The starting design was a 66-residue minibinder that had no reliably predicted position on its target, a bacterial UDP-4-amino-4,6-dideoxy-N-acetyl-beta-L-altrosamine N-acetyltransferase. All structures and binding outcomes described here were computed, and none was measured.

Target sequence: MIRREAYRLRPVMSGDLEMLLTWRNAPHVRRWMFTTHLISREEHQAWHEQLQGSESTQVLIFECSGEPLGVVQFADIRRDLGCCSWGFYLAAAEPPRGTGTKLGVLALDYAFDGLDVRALRAQVLIGNERSLAFHRKLGFREEEALVQRVLEDGRRENVKVLELLRDHWHRSKERVERSAFGKEGR

Starting design: MDEAIEEMREFAERKGLEFSIEVDDDYIRVRFKSPKGYAYFEFPKNPNDDKYLQMALVFFKNFFPF

Predicted complex (target, then binder):
């Protein structure tokens, strides 16, 4: 069993950019993004340049024993309001069981203890049942809102808005950590 | 509330989008529209209107990222 200490979140570096572009354009990642076209090298470079010095967005690489496994992004960080939003993805289409939960534990600790926000929010396409189940497992709750976008081809996409409060995470995190990193047979 | 609405108005102006807010007795509806599509965020009125307006702004930034 790989110990929790082998997993970490680290900042994106310029050496990651080619890998990130490949990951972002993979079908299993791209299909659930709001921006669905293939990302060009020029767009990707511009994105990275905008990220430098940003106070409202942070992007981190999720690793195990130095091997990159996924990406976590915190966006619209509003320390004055105590909130931000997040998004994430895993590089592998079919990662080992529990990989996403491990990312979740590290990312939530980073958000609530590192960024010191009180509320973390997510937006999930309603058809992305895996992501919805994952968020519920982490303790996110659905907000009461009707949210929809209509694309130029006429397709409608319903969006769930989810929120997790810091106090709720702190009360439940031991259970989630045990599920992610705990004893065999749990 | 006024700060979040002003931020939305500025976002719409920068992106060349139509922006509207509709308020009735029970609900607030925020809508952004462009030639490429539209989106709306509708929620019940409550003491946390500022929270939902901030969520709406994040949603619209994700729908219109450029």
């Amino acid at each position: 069993m790989i110990r929790r200490e082998a997993y970490r979140l680290r900042p994106v570096m310029s050496g990651d950019l080619e890998m990130l572009l490949t990951w972002r354009n993979a079908p299993h990642v791209r299909r659930w993004m709001f921006t669905t076209h293939l990302i060009s090298r020029e767009e990707h470079q511009a994105w990275h340049e905008q990220l430098q010095g940003s106070e409202s967005t942070q992007v981190l690489i999720f690793e195990c024993s130095g091997e990159p496994l996924g990406v976590v992004q915190f966006a619209d960080i509003r320390r004055d309001l105590g909130c931000c939003s997040w998004g994430f993805y895993l590089a592998a289409a079919e990662p080992p069981r529990g990989t996403g939960t491990k990312l979740g534990v590290l990312a939530l600790d980073y958000a609530f203890d590192g960024l010191d926000v009180r509320a973390l929010r997510a937006q999930v396409l309603i058809g992305n049942e895996r992501s919805l189940a994952f968020h519920r497992k982490l303790g996110f709750r659905e907000e009461e809102a009707l949210v929809q976008r209509v694309l130029e081809d006429g397709r409608r996409e319903n969006v769930k808005v989810l929120e997790l409060l810091r106090d709720h995470w702190h009360r439940s995190k031991e259970r989630v950590e045990r599920s992610a990193f705990g004893k065999e047979g749990r | 509330m006024d700060e979040a609405i002003e931020e939305m108005r500025e976002f719409a102006e920068r992106k060349g989008l139509e922006f509207s807010i509709e308020v009735d007795d029970d609900y607030i509806r925020v809508r952004f529209k462009s030639p490429k599509g539209y989106a709306y965020f509708e929620f019940p009125k409550n003491p946390n209107d500022d929270k939902y307006l901030q969520m709406a702004l994040v949603f619209f930034k994700n729908f219109f990222p450029f």

Each mutant was made from, and compared with, the best design so far, called the template. The complex between the target and the K51R mutant was predicted to be less tight than that of the starting design. The substitution kept a positive charge in the binder's second helix, but neither design docked convincingly, so no contacts could explain the loss.

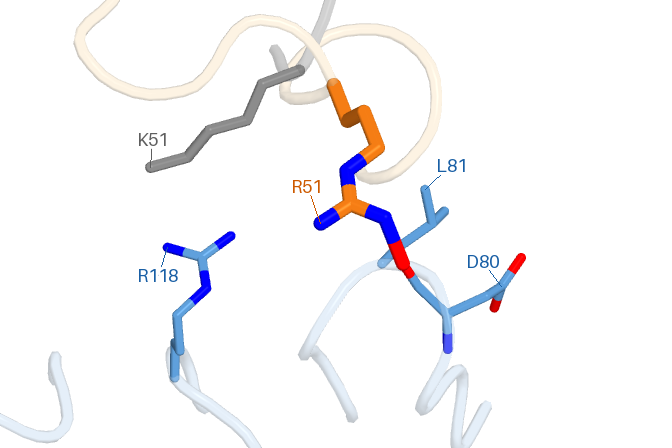
K51R near target Asp80, Leu81 and Arg118, with the old binder laid onto the new pose (old side chain gray, new one orange, target residues blue). Each close-up shows one of several predicted models, with close polar atoms joined by dashes; the discussion ignores those that don't recur across predictions.

Next, E42Q was examined, and predicted binding was greatly enhanced. The binder now took up a defined position, in which Gln42, on its third strand, packed against target Leu146 and shared a backbone hydrogen bond with it. Glutamate has the same backbone, so the benefit may have come from removing a negative charge near the target's acidic Glu143 and Glu144. This mutant became the template.

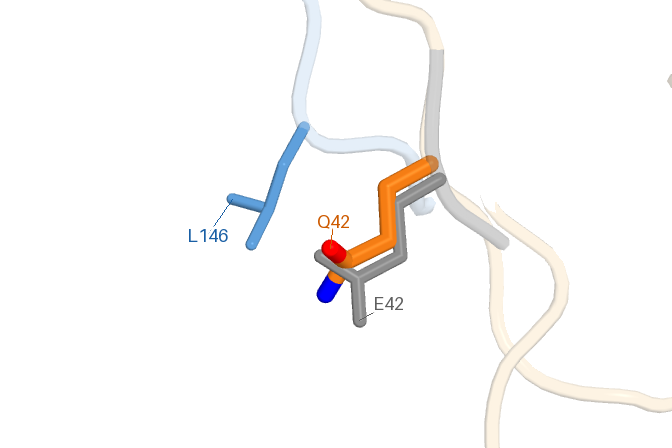
E42Q beside target Leu146.

The modelled interaction of the A39G mutant lost much strength against the template. Ala39, also on the binder's third strand, had rested against target Arg149, and with glycine the binder could no longer be placed reliably. On this template at least, the methyl group may have been needed for packing or for a steadier strand.

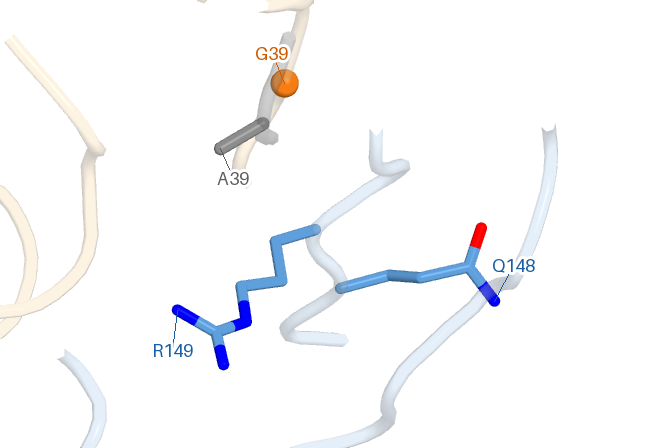
A39G laid onto the earlier design's pose, with target Gln148 and Arg149.

When K51R was made on the current template, the predicted complex was far less tight. Binder Lys51 had formed salt bridges with target Glu143 and Glu163 while lying against Arg121, whereas the mutant had no settled position. Charge alone was apparently insufficient, and the broad guanidinium group may have fitted poorly beside a target arginine.

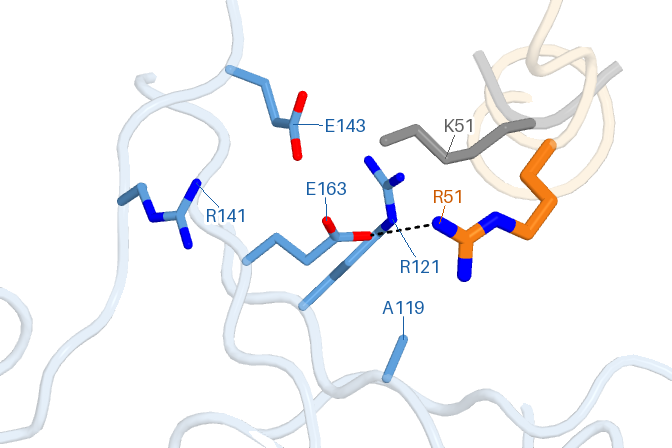
K51R with target Ala119, Arg121, Arg141, Glu143 and Glu163.

The substitution P44A sharply diminished predicted binding. Pro44, on the binder's third strand, had packed against target Glu144, and alanine left no dependable arrangement to inspect. Whether that contact or the local backbone shape mattered was unclear.

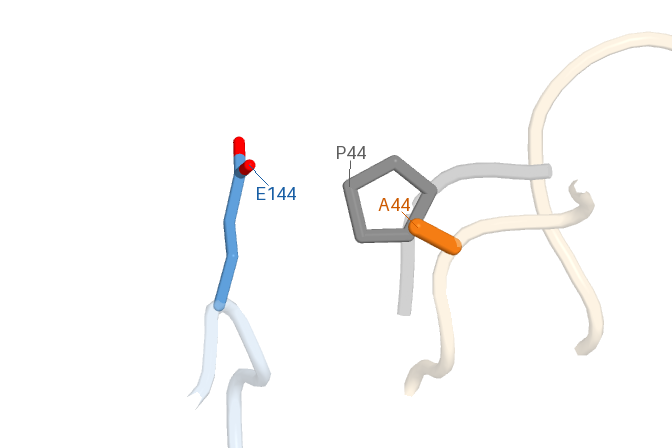
P44A laid onto the earlier design's pose, with target Glu144.

The interaction made by the mutant combining A39D, P44V, F59L and F63L was computed to be far weaker than the template's, with no clear binding mode. On the binder's second helix, Phe59 had covered target Gln123, Val147 and Val159, and Phe63 had met target Arg149 and Leu151. Leucines may have filled this surface less well, but the strand residues facing target Arg149 and Glu144 changed too, so no single cause could be assigned.

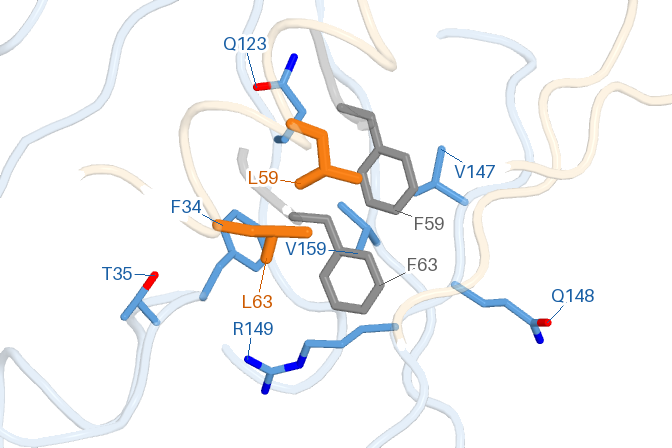
F59L and F63L with target residues including Gln123, Val147, Arg149 and Val159.

With P35L, G37H, F43P and F63Y together, the complex was predicted to be much looser, and its geometry became uncertain. Of the binder residues replaced, only Phe63 had made substantial contact, while the others had just grazed the target. Proline lacks a backbone NH and may have disturbed the third strand at position 43, although its effect was not isolated.

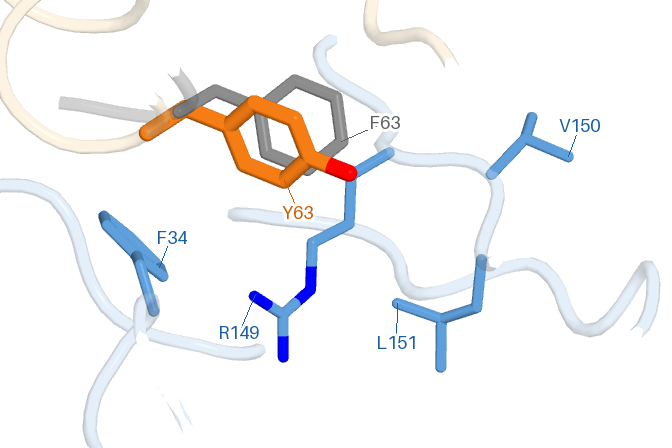
F63Y with target Phe34, Arg149, Val150 and Leu151.

F63Q was then examined alone, and it greatly diminished computed binding. The ring's packing against target Arg149 and Leu151 gave way to hydrogen bonds with target Asp76, Ser85 and Gln123, packing against Gln123 and a backbone hydrogen bond to Arg149. Meanwhile, binder Gln42 and Lys51 lost their packing against target Leu146 and Arg121, respectively. The new polar contacts apparently did not repay the packing lost across the interface.

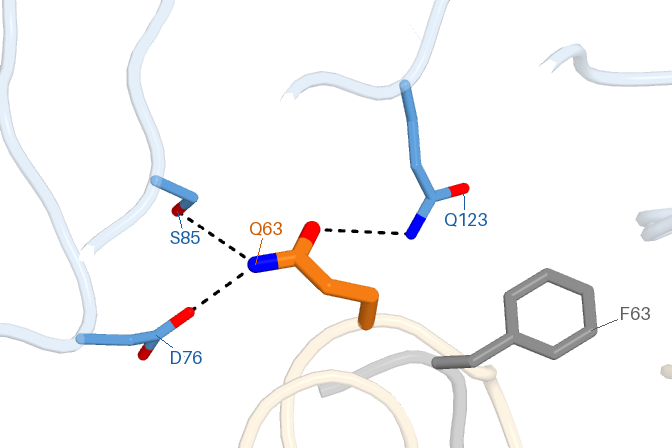
F63Q with target Asp76, Ser85 and Gln123, the old binder laid onto the new pose.

The modelled interaction of the P44K mutant gained strength over the template. The contacts did not explain this, since Lys44 found no lasting partner, the proline's contact with target Glu144 disappeared, and binder Gln42 stopped packing against target Leu146. Because alanine had fared badly here, a plausible inference was that lysine helped through longer-range attraction to the target's acidic loop. P44K joined E42Q in the template.

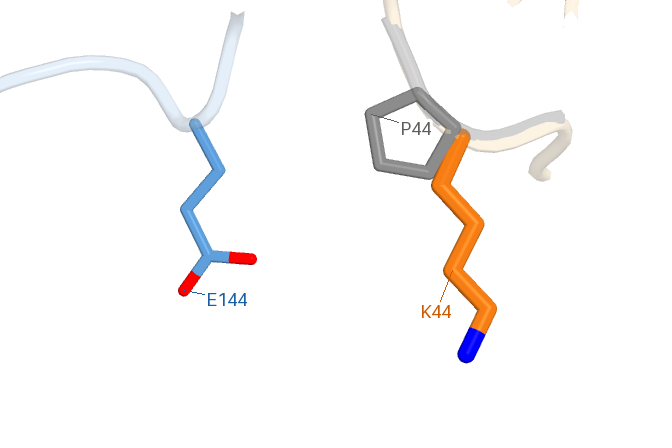
P44K beside target Glu144.

The complex formed by the mutant carrying Y40F, V58A, F59G and F66L was predicted to be far less tight, and no stable placement emerged. Binder Val58 had lain against target Asp76, and Phe59 against the patch around target Val147. Trimming both side chains and putting glycine in a helix probably cost more than removing the hydroxyl of binder Tyr40 or altering the peripheral Phe66, but this mutant could not separate them.

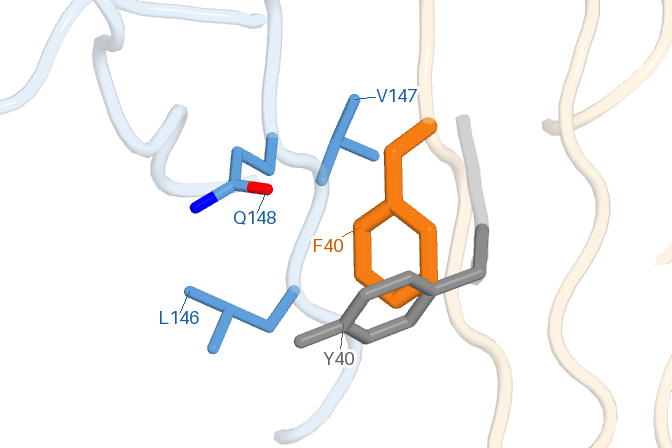
Y40F with target Leu146, Val147 and Gln148.

F32M, A39G, N62L and F66N were examined together, and they enhanced predicted binding. On the binder's second helix, Asn62 had touched target Phe34 and hydrogen-bonded to Gln123. Leu62 packed against both, perhaps offering the aromatic ring a better nonpolar partner. Binder Met32, on the second strand, and Asn66, in the terminal loop, made no persistent target contact, and Gly39 only brushed target Gln148 and Arg149. Elsewhere, binder Gln54 gained a hydrogen bond to target Arg78 and Phe63 gained packing against target Leu151, while Phe59 lost contact with target Val159.

No one substitution could be credited, and all four entered the template. They included A39G, which had been very damaging alone on an earlier template, suggesting that its effect depended on the surrounding sequence.

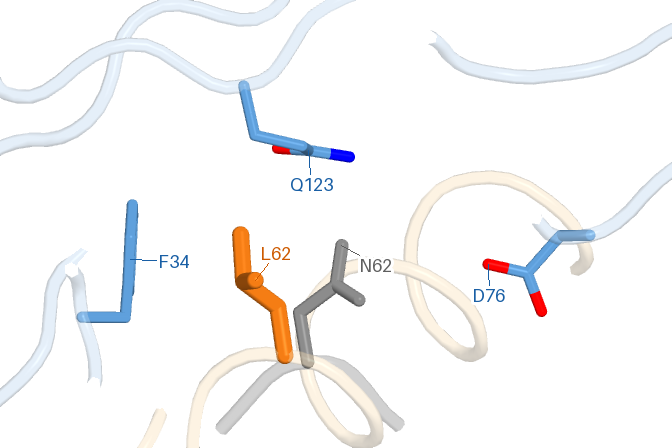
N62L with target Phe34, Asp76 and Gln123.

The interaction made by the G37T mutant kept roughly the template's predicted strength. Gly37, early in the binder's third strand, had scarcely reached target Val150, whereas threonine packed against target Leu151 and Glu152. However, binder Lys36 exchanged its backbone hydrogen bond with Glu152 for simple packing. Gain and loss may have cancelled, and glycine was retained.

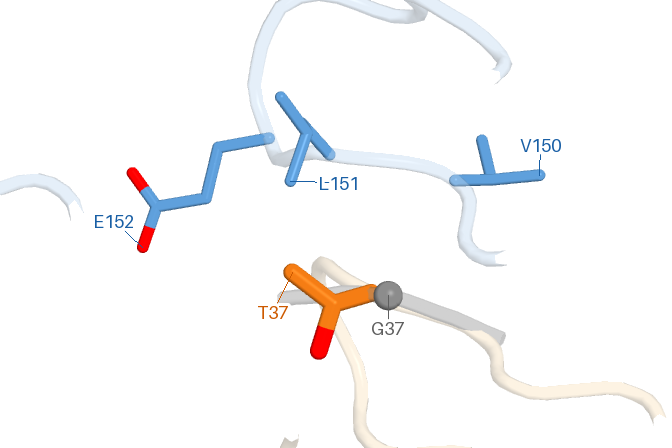
G37T with target Val150, Leu151 and Glu152.

The F43H complex was computed to be about as tight as the template's, and the substitution was not kept. Both rings only skimmed target Glu144 and Ala145, so this strand position probably had little contact to lose by becoming more polar.

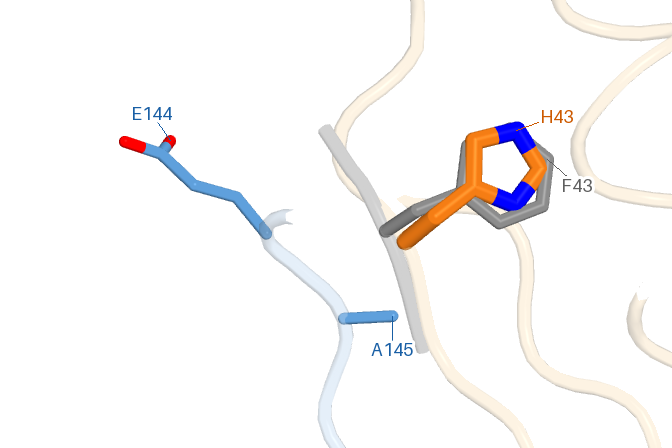
F43H with target Glu144 and Ala145.

The combination of F41V, M55K, F59I and F63I greatly diminished predicted binding. Binder Phe41 had packed against target Ala145, Val147 and Val161, and Met55 against target Arg121, Glu143 and Val161, but their replacements made only glancing contact. Ile59 kept target Val147 and lost Arg149, while Ile63 kept Arg149 and lost Leu151. The binder shifted, bringing its Tyr38 against target Gln148, Arg149 and Arg156 but breaking the links from its Glu7, Lys36 and Lys51 to target Arg78, Glu152 and Glu143, respectively. As a group, the large nonpolar side chains appeared to hold the binder in place.

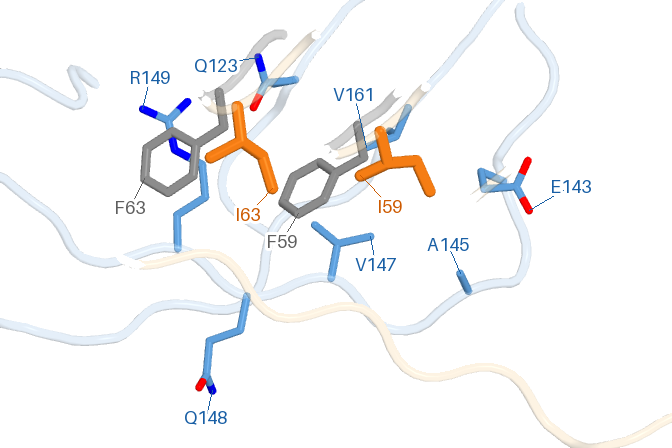
F59I and F63I with target residues including Gln123, Val147 and Arg149, the old binder laid onto the new pose.

The F63E mutant's modelled interaction was about as strong as the template's. Glutamate gave up the contact with target Leu151 but still lay against Arg149, and it added a salt bridge to that residue. This charge pairing, unavailable to glutamine, may have compensated for the missing ring, although F63Q had been made on an earlier template. Phe63 stayed.

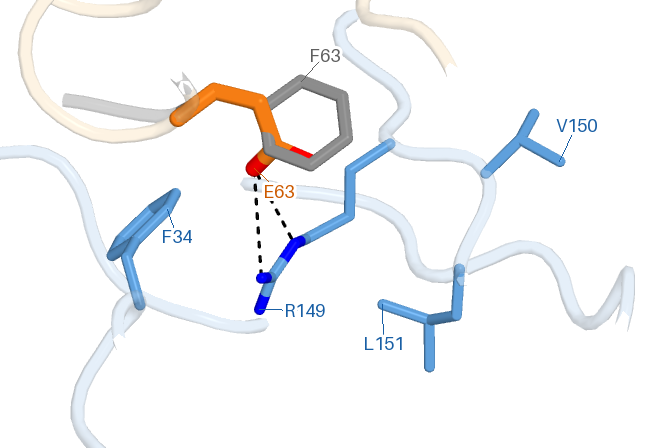
F63E with target Phe34, Arg149, Val150 and Leu151.

The complex with the F43W mutant roughly matched the template's in predicted tightness. The larger indole turned a slight touch into packing against target Ala145, but with no evident benefit. As with histidine, the position seemed indifferent to the kind of ring, and the template was unchanged.

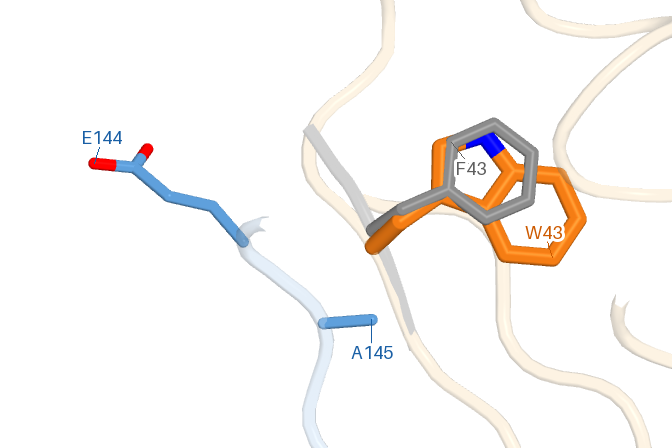
F43W with target Glu144 and Ala145.

Y40F was examined by itself, and computed binding was essentially unaffected. Like tyrosine, phenylalanine packed against target Leu146 and shared a backbone hydrogen bond with target Gln148. The hydroxyl thus seemed dispensable, which pointed to the other substitutions in the earlier mutant containing Y40F as the source of its loss. Tyr40 was retained.

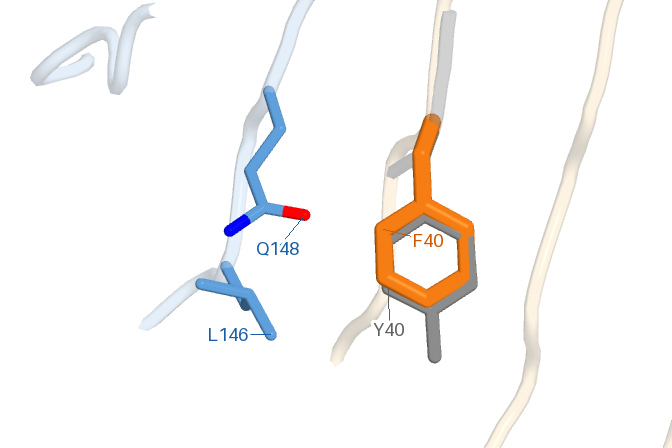
Y40F with target Leu146 and Gln148.

The interaction made by the E7D mutant kept about the same predicted strength. Glu7, on the binder's first helix, had formed a salt bridge with target Arg78. The shorter aspartate did not, and the hydrogen bond from binder Gln54 to Arg78 also vanished. These links may have been worth little because water competes for polar groups. The substitution was not adopted.

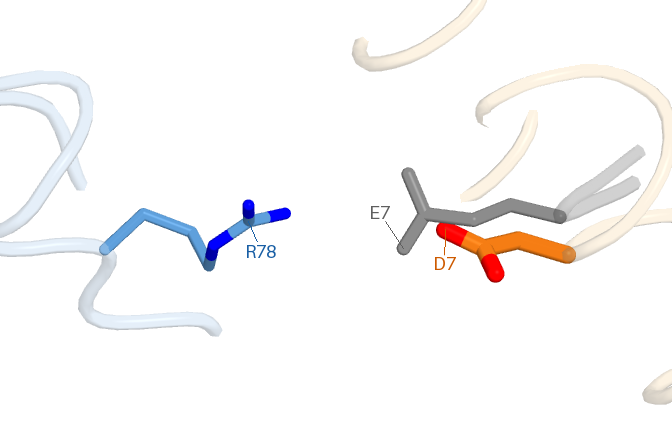
E7D with target Arg78.

The best design overall therefore carried F32M, A39G, E42Q, P44K, N62L and F66N. It had a confidently modelled interface and was predicted to bind far better than the starting design.

Final design: MDEAIEEMREFAERKGLEFSIEVDDDYIRVRMKSPKGYGYFQFKKNPNDDKYLQMALVFFKLFFPN

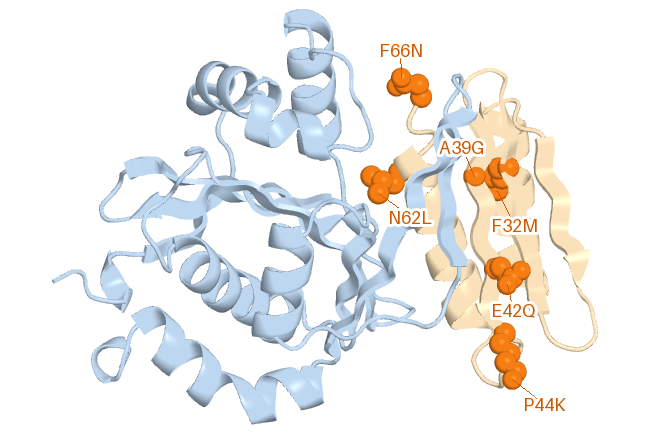
The final complex, with the target pale blue, the binder pale orange and the side chains that differ from the start as orange spheres.

Against this target, the predictions favored a binder strand paired with the target's backbone, with binder Lys36, Tyr38, Tyr40 and Gln42 hydrogen-bonded to target Glu152, Val150, Gln148 and Leu146, respectively. Near the target's acidic loop, they preferred neutral glutamine to glutamate at position 42, lysine to proline or alanine at 44, and lysine to arginine at 51.

They also favored large nonpolar side chains at binder positions 41, 55 and 59, covering the surface around target Val147 and Val161, and leucine at 62 against target Phe34, although this evidence came from combined substitutions. Position 63 was best served by phenylalanine or by a glutamate paired with target Arg149, while positions 7, 37, 40 and 43 tolerated the single substitutions tried. The changes to avoid, by these predictions, were glutamine at 63 and combinations that shrank the nonpolar cluster, put glycine in the contacting helix or placed proline at 43 in the pairing strand.